# Antibody variants against an HSP20 family protein from Bacillaceae

A lysine at the end of a strand is the focus of this site on the target, an HSP20 family protein from Bacillaceae. Both chains of the starting antibody Fv reach it, engaging its backbone, its long side chain and its charge.

Target sequence: MYYDSDHQFGSQRTSTVKHRNHQQKAVRTPRIDFVETENQYYIRLSIPGVKKENLEININQEGNLEIKGKVITILPENTKNIIFQEIYQGPFHRLIKIPNSIDKQSVQFSYNSGILEVSINKG

Starting design: VH: QVQLVQSGAEVKKPGASVKVSCKGSGYTFTYYYMHWVRQAPGQRLEWIGEIKVADGETKYNQKFKGRVTLTVDISASTAYMELSSLRSEDTAVYYCARRLEDFTGGLIPEIWGQGTLVTVSS VL: DVVMTQSPLSLPVTPGEPASISCRSSQSLVTSNGINLLNWYLQKPGQSPQLLIYGASYLDSGVPDRFSGSGSGTDFTLKISRVEAEDVGVYYCMQLLQTPPTFGQGTKVEIK

Backbone model:
């Protein structure tokens, strides 16, 4: 689909490849839902394409929720040219202040269908 | 361990400029916003503006529009506030403060520097 | 700009007794999610401001639980259940809903 080699880009005189520069890519900030129930804080983040080994979830020393990691795209071994690459790959980071009264040992998470779900018991 | 350390007191003449520095340590500088506030003698705390450290995007109080510039030097973990065309009414203590997103969607000034006295006198 | 009005402006207290500070805004501070974007700060003598409470009622980390915040809309209260000597200083409320963020006049709390 696609923007680059399809009809909408085939007639452009300027290059539509928008990437080769030495500037550091911005770290993605995943979108978040933050929900409070009677006994828990429940958090959802949209991080499509992440594997568990590339995902870190912590309550840091300041008591803030930190979610970080990276999305790695593995291309076919014989890739000759990358014509389009619009799906995000690279580092992501979200840091957010949360209420004090939590049980730091209760943090649980699951990842399904591109959504990270985190639960934390209230203290 | 998290600290914001500001440059020392300055004495300036009307019409000059001042540049106050604010060095962050003990944390990842690019994860936060930097917020600038002043307090003139006998006056309220007054917001000057803010800068998103990661990309340099700024927002200013219209009261200071055209006279204030906020910048950052990421490699030095230092934010700067420059105020030009100084007047006697600009005599104040100037504070930097680190801002963090909280779960309510706010950006909270949570850690403040020690303040920098700027005195404007002829 | 949103005008923030504190009362009292001066509050002499006896250690061990409660204290209460009022903050009123000229406009509602409620977000579309029902959250009140109001903070409380303490500036102790010779120090910079320190965050005590954010979102009207959430204590910052390390703040003693003798501090509490309440209120909604335009009327907010900071309470200290038992004042200690280390609590002296000037207390400020701050709204963050509208640009520019604005502060109250401050309430000086001192031991009598």
């Amino acid at each position: 689909m696609y923007y680059d080699s399809d009809h909408q880009f085939g007639s452009q005189r300027t290059s539509t490849v928008k990437h080769r520069n030495h500037q550091q890519k911005a770290v993605r900030t995943p979108r978040i839902d933050f929900v409070e129930t009677e006994n828990q804080y429940y958090i959802r983040l949209s991080i499509p394409g992440v594997k568990k080994e590339n995902l870190e979830i912590n309550i840091n020393q300041e008591g803030n929720l930190e979610i970080k990691g990276k999305v790695i795209t593995i291309l076919p071994e014989n890739t000759k040219n990358i014509i389009f690459q619009e799906i995000y790959q690279g580092p992501f980071h979200r840091l957010i202040k949360i209420p004090n009264s939590i049980d730091k040992q209760s943090v649980q998470f699951s990842y399904n269908s591109g959504i990270l779900e985190v639960s934390i018991n209230k203290g | 361990q998290v600290q914001l350390v500001q440059s020392g007191a300055e004495v300036k003449k009307p019409g000059a400029s001042v540049k106050v520095s604010c060095k962050g340590s003990g944390y990842t500088f690019t994860y936060y916003y930097m917020h600038w506030v002043r307090q003139a003698p006998g006056q309220r705390l007054e917001w000057i503006g803010e800068i998103k450290v990661a990309d340099g995007e700024t927002k200013y109080n219209q009261k200071f529009k055209g006279r204030v510039t906020l910048t950052v030097d990421i490699s030095a973990s230092t934010a700067y506030m420059e105020l030009s065309s100084l007047r006697s009414e600009d005599t104040a203590v100037y504070y930097c403060a680190r801002r963090l997103e909280d779960f309510t969607g706010g950006l909270i000034p949570e850690i403040w520097g020690q303040g920098t006295l700027v005195t404007v006198s002829s | 700009d949103v005008v923030m009005t504190q009362s009292p402006l001066s509050l002499p207290v006896t250690p061990g007794e409660p204290a209460s500070i009022s903050c009123r805004s000229s406009q509602s501070l409620v977000t579309s999610n029902g959250i009140n974007l109001l903070n409380w700060y303490l500036q102790k003598p010779g120090q910079s401001p320190q965050l005590l409470i954010y979102g009207a009622s959430y204590l910052d980390s390390g703040v003693p639980d003798r501090f509490s915040g309440s209120g909604s809309g335009t009327d907010f209260t900071l309470k200290i259940s038992r004042v200690e000597a280390e609590d002296v200083g000037v207390y400020y409320c701050m709204q963050l809903l509208q640009t520019p963020p604005t502060f109250g006049q401050g309430t000086k709390v001192e031991i009598k």

All structures and changes in binding described here come from computation, and none has been checked by experiment. Numbering is sequential along each chain. Antibody residues are labelled heavy or light, and unlabelled residues belong to the target.

In the starting model, heavy CDR-H3 pairs with the backbone of that lysine, Lys97, and forms salt bridges to Glu62 and Arg94. Heavy CDR-H1 rests on His93 and Leu95, while light CDR-L2 meets Lys97 and Asn100. Each variant is made from and compared with the reference, the best design so far.

(1) Light Asp60His and light Ser61His replace an aspartate that forms a salt bridge with Lys97 and a serine that, like the aspartate, hydrogen-bonds to Asn100. Predicted affinity falls, and the starting design remains the reference. The variant cannot be placed reliably. Loss of the negative charge beside Lys97 is a plausible cause, although the two edits are not separated.

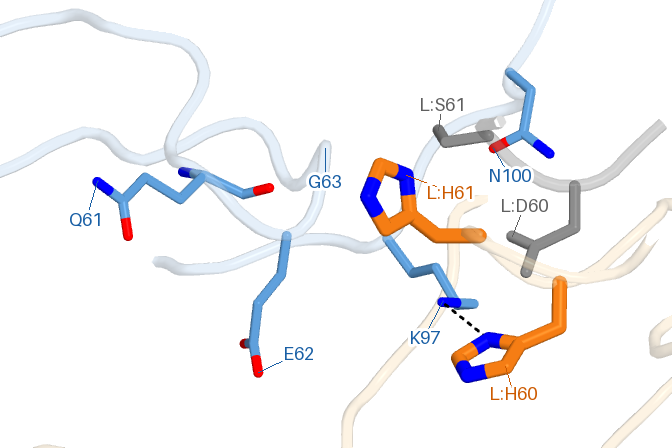
Light Asp60His and Ser61His near Glu62, Lys97 and Asn100, with old side chains gray, new ones orange and target residues blue. In every panel, a dashed line is a polar contact in that particular model; only those that persist from model to model count as bonds in the text.

(2) Heavy Ile108Arg changes a residue lying against Lys97, and light Ser61Asp changes a hydrogen-bond partner of Asn100. Computed binding goes down sharply, so neither is kept. No dependable structure emerges, but both edits may bring like charges together: arginine near Lys97 and aspartate near Glu62.

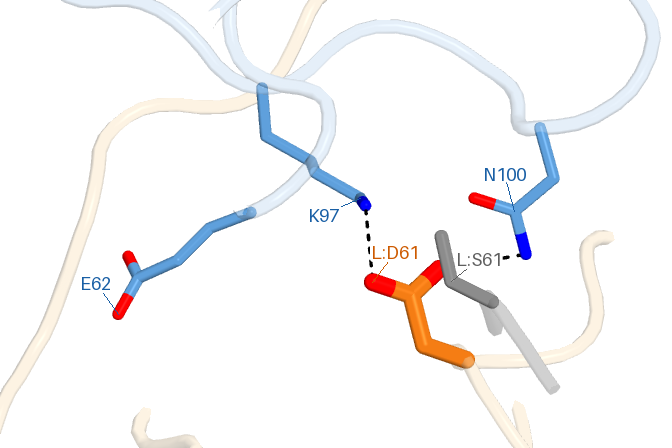
Light Ser61Asp with Glu62, Lys97 and Asn100.

(3) Heavy Glu101Val is paired with light Leu59Arg. The glutamate forms a salt bridge with Arg94, touches Ile96 and pairs with the Lys97 backbone, while the leucine's backbone bonds to Asn100. The pair is predicted to impair binding severely and is dropped. The new contacts are uncertain. Valine cannot offset the charge of Arg94, which may account for part of the loss.

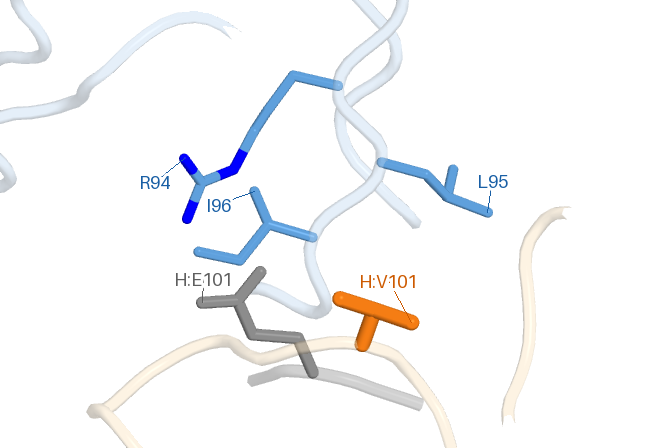
Heavy Glu101Val, overlaid on the reference pose, beside Arg94, Leu95 and Ile96.

(4) Heavy Arg99Ala removes a side chain with no stable target contact, and light Ser61Ile replaces the serine bonded to Asn100. Predicted affinity rises, and both edits enter the reference. Light Ile61 now rests against Glu62. Elsewhere, heavy Tyr32 gains a hydrogen bond to Glu62, heavy Glu110 a salt bridge to Lys97, and light Tyr58 a contact with Pro99. The loops may settle more favorably around the site, through either edit or both.

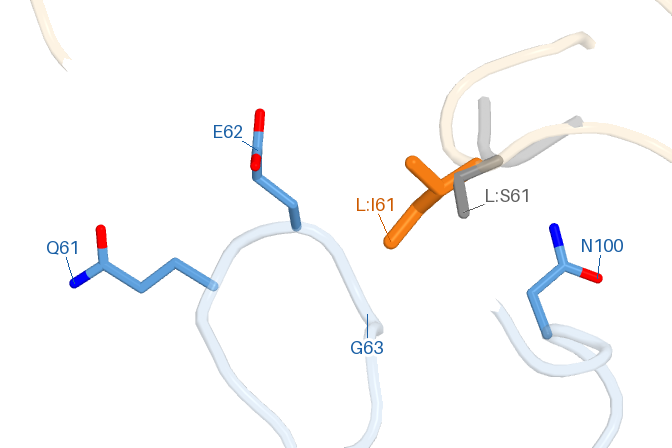
Light Ser61Ile with Gln61, Glu62, Gly63 and Asn100.

(5) Heavy Asp102Met alters a CDR-H3 residue that sits against Lys97. Computed binding goes down, and the aspartate stays. Methionine only grazes Ile96 and Lys97, and heavy Glu110 comes close to the similarly charged Glu62. A short acidic side chain probably suits the lysine's surroundings better than a long neutral one.

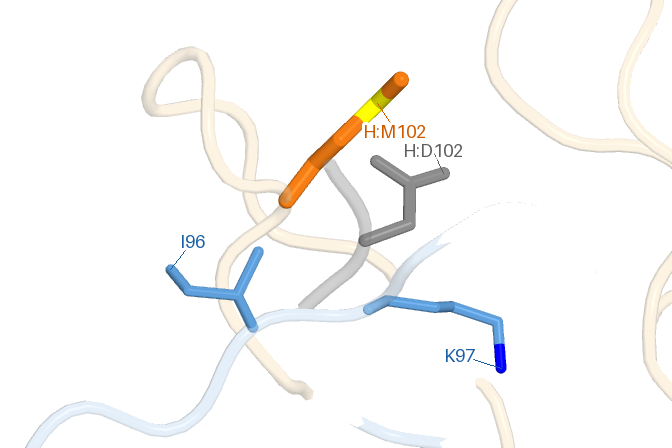
Heavy Asp102Met beside Ile96 and Lys97.

(6) Heavy Tyr31Ile replaces the CDR-H1 ring that covers His93 and Leu95 in the reference. Predicted affinity falls steeply, and the edit is discarded. The model gives no trustworthy arrangement for this complex. A smaller, branched side chain presumably cannot span the two strand residues as the flat ring does.

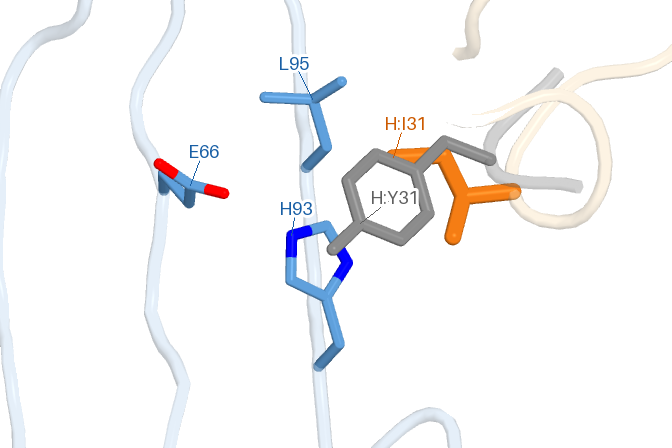
Heavy Tyr31Ile, overlaid on the reference pose, near Glu66, His93 and Leu95.

(7) Heavy Phe103Trp comes with heavy Glu110Trp. The phenylalanine nestles among Phe34, Ile98 and Pro99 and bonds to the Lys97 backbone, while the glutamate pairs with the lysine's charge. A large drop in computed binding rules the pair out. With the binding geometry unresolved, crowding near Phe34 and loss of the salt bridge are both possible causes.

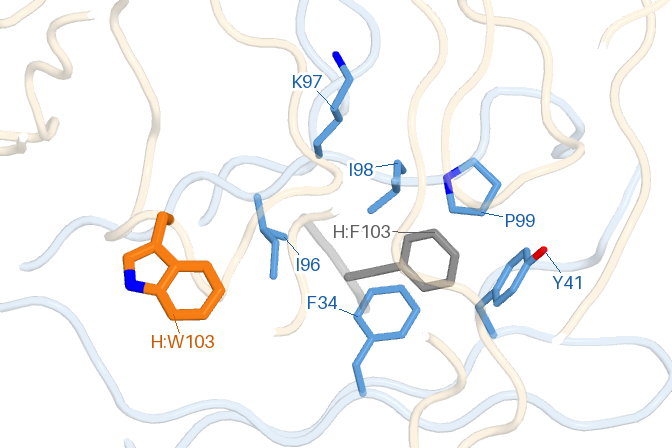
Heavy Phe103Trp, overlaid on the reference pose, among Phe34, Tyr41, Ile98 and Pro99.

(8) Heavy Leu100Ile reshapes a side chain touching Asn64, Leu95 and Lys97, and light Ile35Asn changes a CDR-L1 residue with no persistent target contact. Together they are predicted to improve binding, and both are carried forward. Heavy Ile100 keeps the same partners, and heavy Phe103 now also reaches Tyr41. Branching nearer the backbone may favor an extended CDR-H3, but the contacts do not show which edit is responsible.

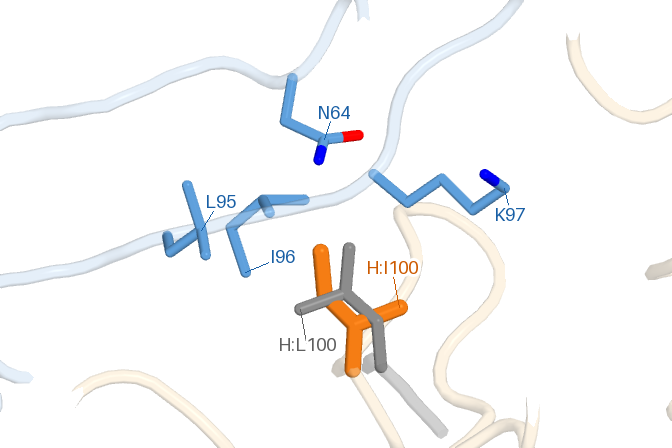
Heavy Leu100Ile with Asn64, Leu95, Ile96 and Lys97.

(9) Light Ile61Ser restores serine where isoleucine now only brushes Glu62, Gly63 and Asn100. Predicted affinity is essentially unchanged, and the reference keeps isoleucine. Serine makes a glancing contact with Asn100, and heavy Glu110 approaches Glu62. The two side chains seem interchangeable here, which suggests that heavy Arg99Ala supplies the gain in variant 4, although the background now differs.

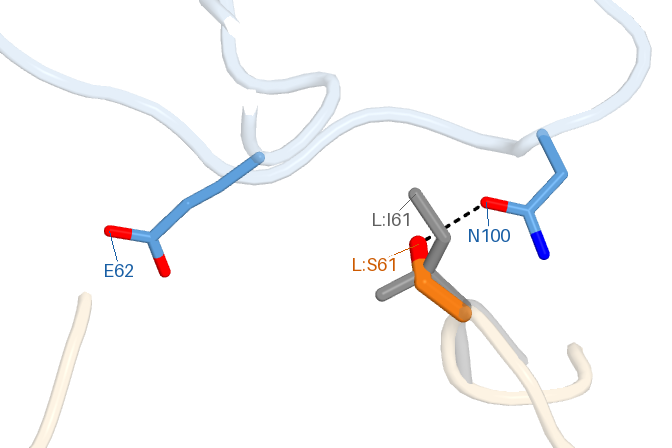
Light Ile61Ser near Glu62 and Asn100, with the reference overlaid on the variant's pose.

(10) Heavy Asp102Asn and heavy Phe103Tyr modify the aspartate against Lys97 and the ring against Phe34, Tyr41, Ile98 and Pro99. Computed binding goes down, leaving the reference as it is. Tyrosine preserves the ring contacts and the backbone bond to Lys97, whereas asparagine only skims Ile96 and Lys97. Heavy Glu101 gains contact with Ile96, and heavy Glu110 nears Glu62. As in variant 5, removing the acid may be costly, though the added hydroxyl could also contribute.

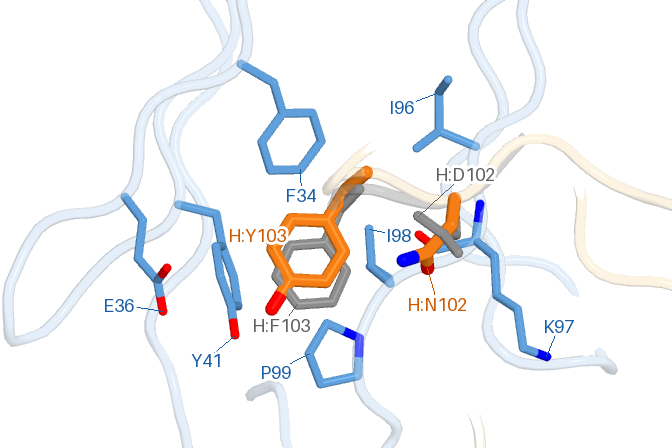
Heavy Asp102Asn and Phe103Tyr with Phe34, Tyr41 and Ile96 through Pro99.

(11) Heavy Ile108Thr puts a smaller, polar residue in place of one that leans on Lys97. Predicted affinity rises, making this variant the reference. Threonine has no consistent target contact, and the contacts of heavy Phe103 with Tyr41 and light Tyr58 with Pro99 disappear. These changes do not explain the gain.

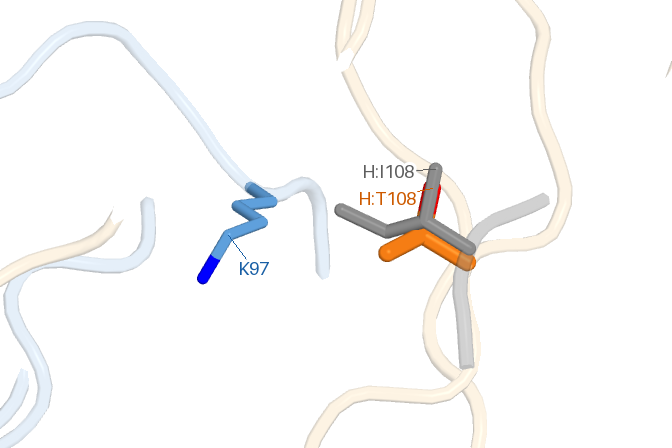
Heavy Ile108Thr beside Lys97.

(12) Heavy Ile100Asp introduces a charge where isoleucine lies across Asn64, Leu95 and Lys97. The edit is predicted to impair binding greatly and is not retained. No reliable pose is obtained. Despite the nearby lysine, this position appears to need nonpolar bulk, and burying a carboxylate against Leu95 would mean stripping away its water.

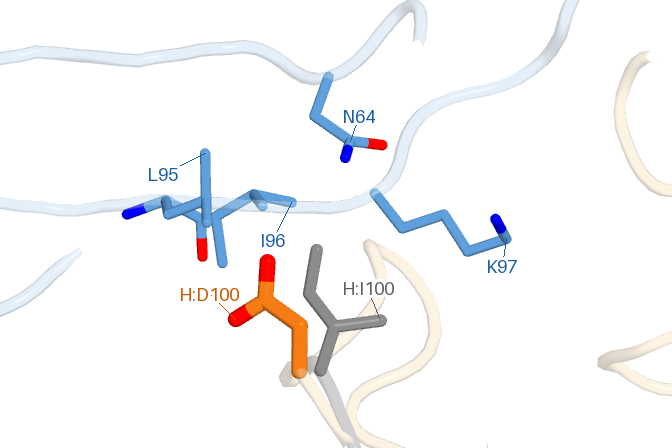
Heavy Ile100Asp, overlaid on the reference pose, near Asn64, Leu95 and Lys97.

(13) Heavy Glu101Met replaces the salt-bridge partner of Arg94, and heavy Phe103Tyr alters the ring on Phe34, Ile98 and Pro99. Computed binding goes far down, and both are set aside. The antibody shifts, keeping its backbone bonds to Lys97 but losing the Arg94 bridge, while the ring trades Ile98 for Tyr41. New contacts elsewhere with Ile96, Pro99 and Glu62 apparently fail to compensate. Together with variant 3, this suggests that the glutamate matters, although neither variant isolates it.

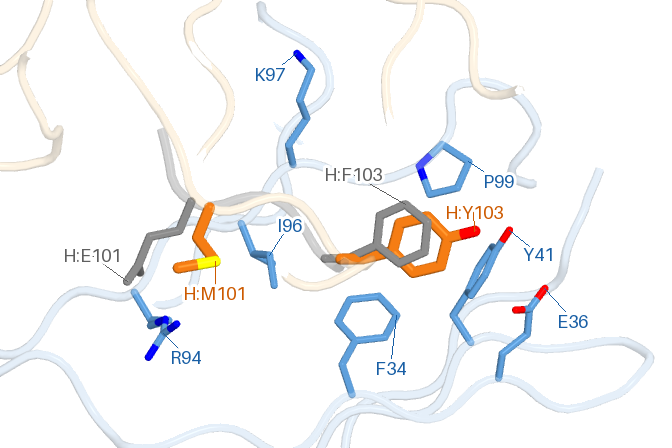
Heavy Glu101Met and Phe103Tyr with Phe34, Tyr41, Arg94, Lys97 and Pro99.

(14) Light Leu59Gln changes a residue that hydrogen-bonds to Asn100 through its backbone. Predicted affinity holds about level, and leucine is retained. The bond persists, and light Tyr58 regains contact with Pro99. A main-chain interaction probably depends little on the attached side chain.

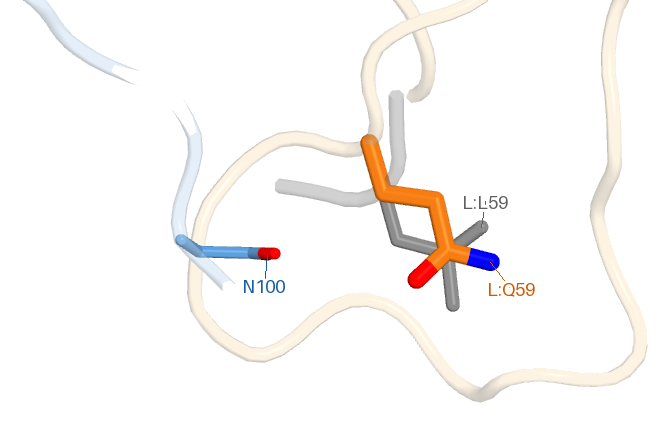
Light Leu59Gln beside Asn100.

(15) Heavy Arg98Gly removes the arginine paired with Glu62, and heavy Ile100Leu returns leucine to the position over Asn64, Leu95 and Lys97. The fall in predicted affinity is large, so the reference stands. The complex cannot be modelled with confidence. Since earlier references accommodate leucine, the likelier cause is the glycine, which forfeits a salt bridge and may loosen the loop.

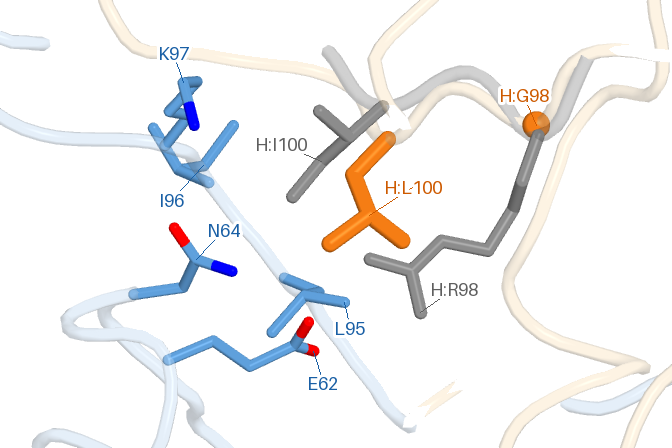
Heavy Arg98Gly and Ile100Leu, overlaid on the reference pose, near Glu62, Asn64, Leu95 and Lys97.

(16) Light Leu59Ile moves the side-chain branch of the residue whose backbone bonds to Asn100. Computed binding stays much the same, and the edit is not adopted. The pose shifts but the bond survives, again suggesting that the backbone does the work here.

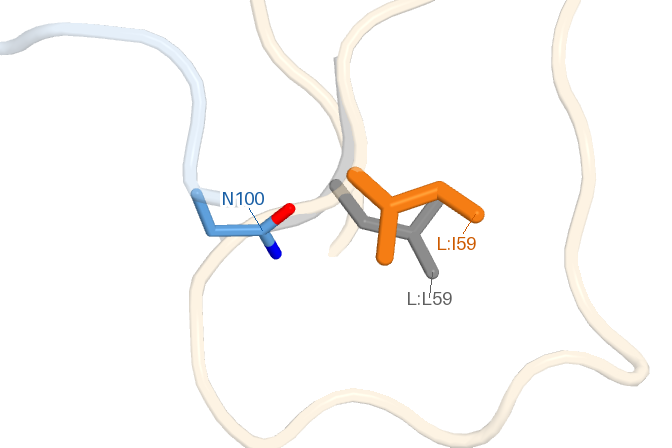
Light Leu59Ile beside Asn100.

The best design overall is variant 11, carrying heavy Arg99Ala, Leu100Ile and Ile108Thr with light Ile35Asn and Ser61Ile. Its predicted binding is far better than that of the start, and its interface is modelled with moderate confidence.

Final design: VH: QVQLVQSGAEVKKPGASVKVSCKGSGYTFTYYYMHWVRQAPGQRLEWIGEIKVADGETKYNQKFKGRVTLTVDISASTAYMELSSLRSEDTAVYYCARAIEDFTGGLTPEIWGQGTLVTVSS VL: DVVMTQSPLSLPVTPGEPASISCRSSQSLVTSNGNNLLNWYLQKPGQSPQLLIYGASYLDIGVPDRFSGSGSGTDFTLKISRVEAEDVGVYYCMQLLQTPPTFGQGTKVEIK

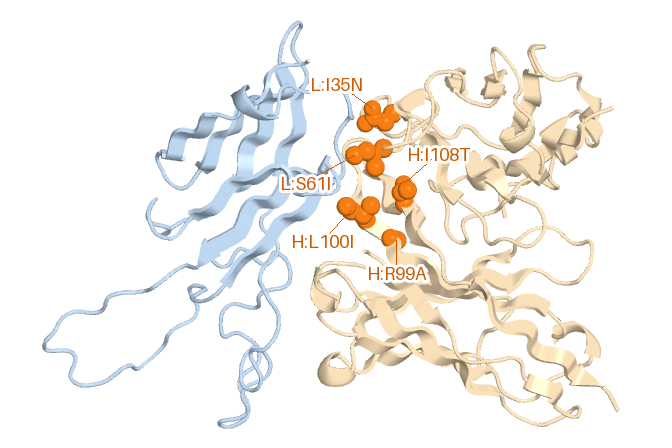
The whole final complex, with the target pale blue, the antibody pale orange and side chains that differ from the start as orange spheres.

The predictions favor a binder that pairs with the Lys97 backbone through heavy positions 101 and 103 and surrounds the lysine with acids: heavy Asp102, heavy Glu110 and light Asp60. They also favor complementary charges on either side, with heavy Glu101 facing Arg94 and heavy Arg98 facing Glu62. Among these charged residues, only heavy Asp102 is tested alone.

The preferred packing uses tyrosines at heavy 31 and 32 over His93 and Leu95, a branched nonpolar residue at heavy 100, and, judging from paired edits, phenylalanine at heavy 103 against Phe34, Ile98 and Pro99. Small residues appear to suit heavy 99 and 108. Light 59 accepts leucine, glutamine or isoleucine, and light 61 accepts serine or isoleucine. The predictions argue against removing the interface charges, placing an acid at heavy 100, giving up the ring at heavy 31 and, less certainly, enlarging the ring at heavy 103 or adding positive charge beside Lys97.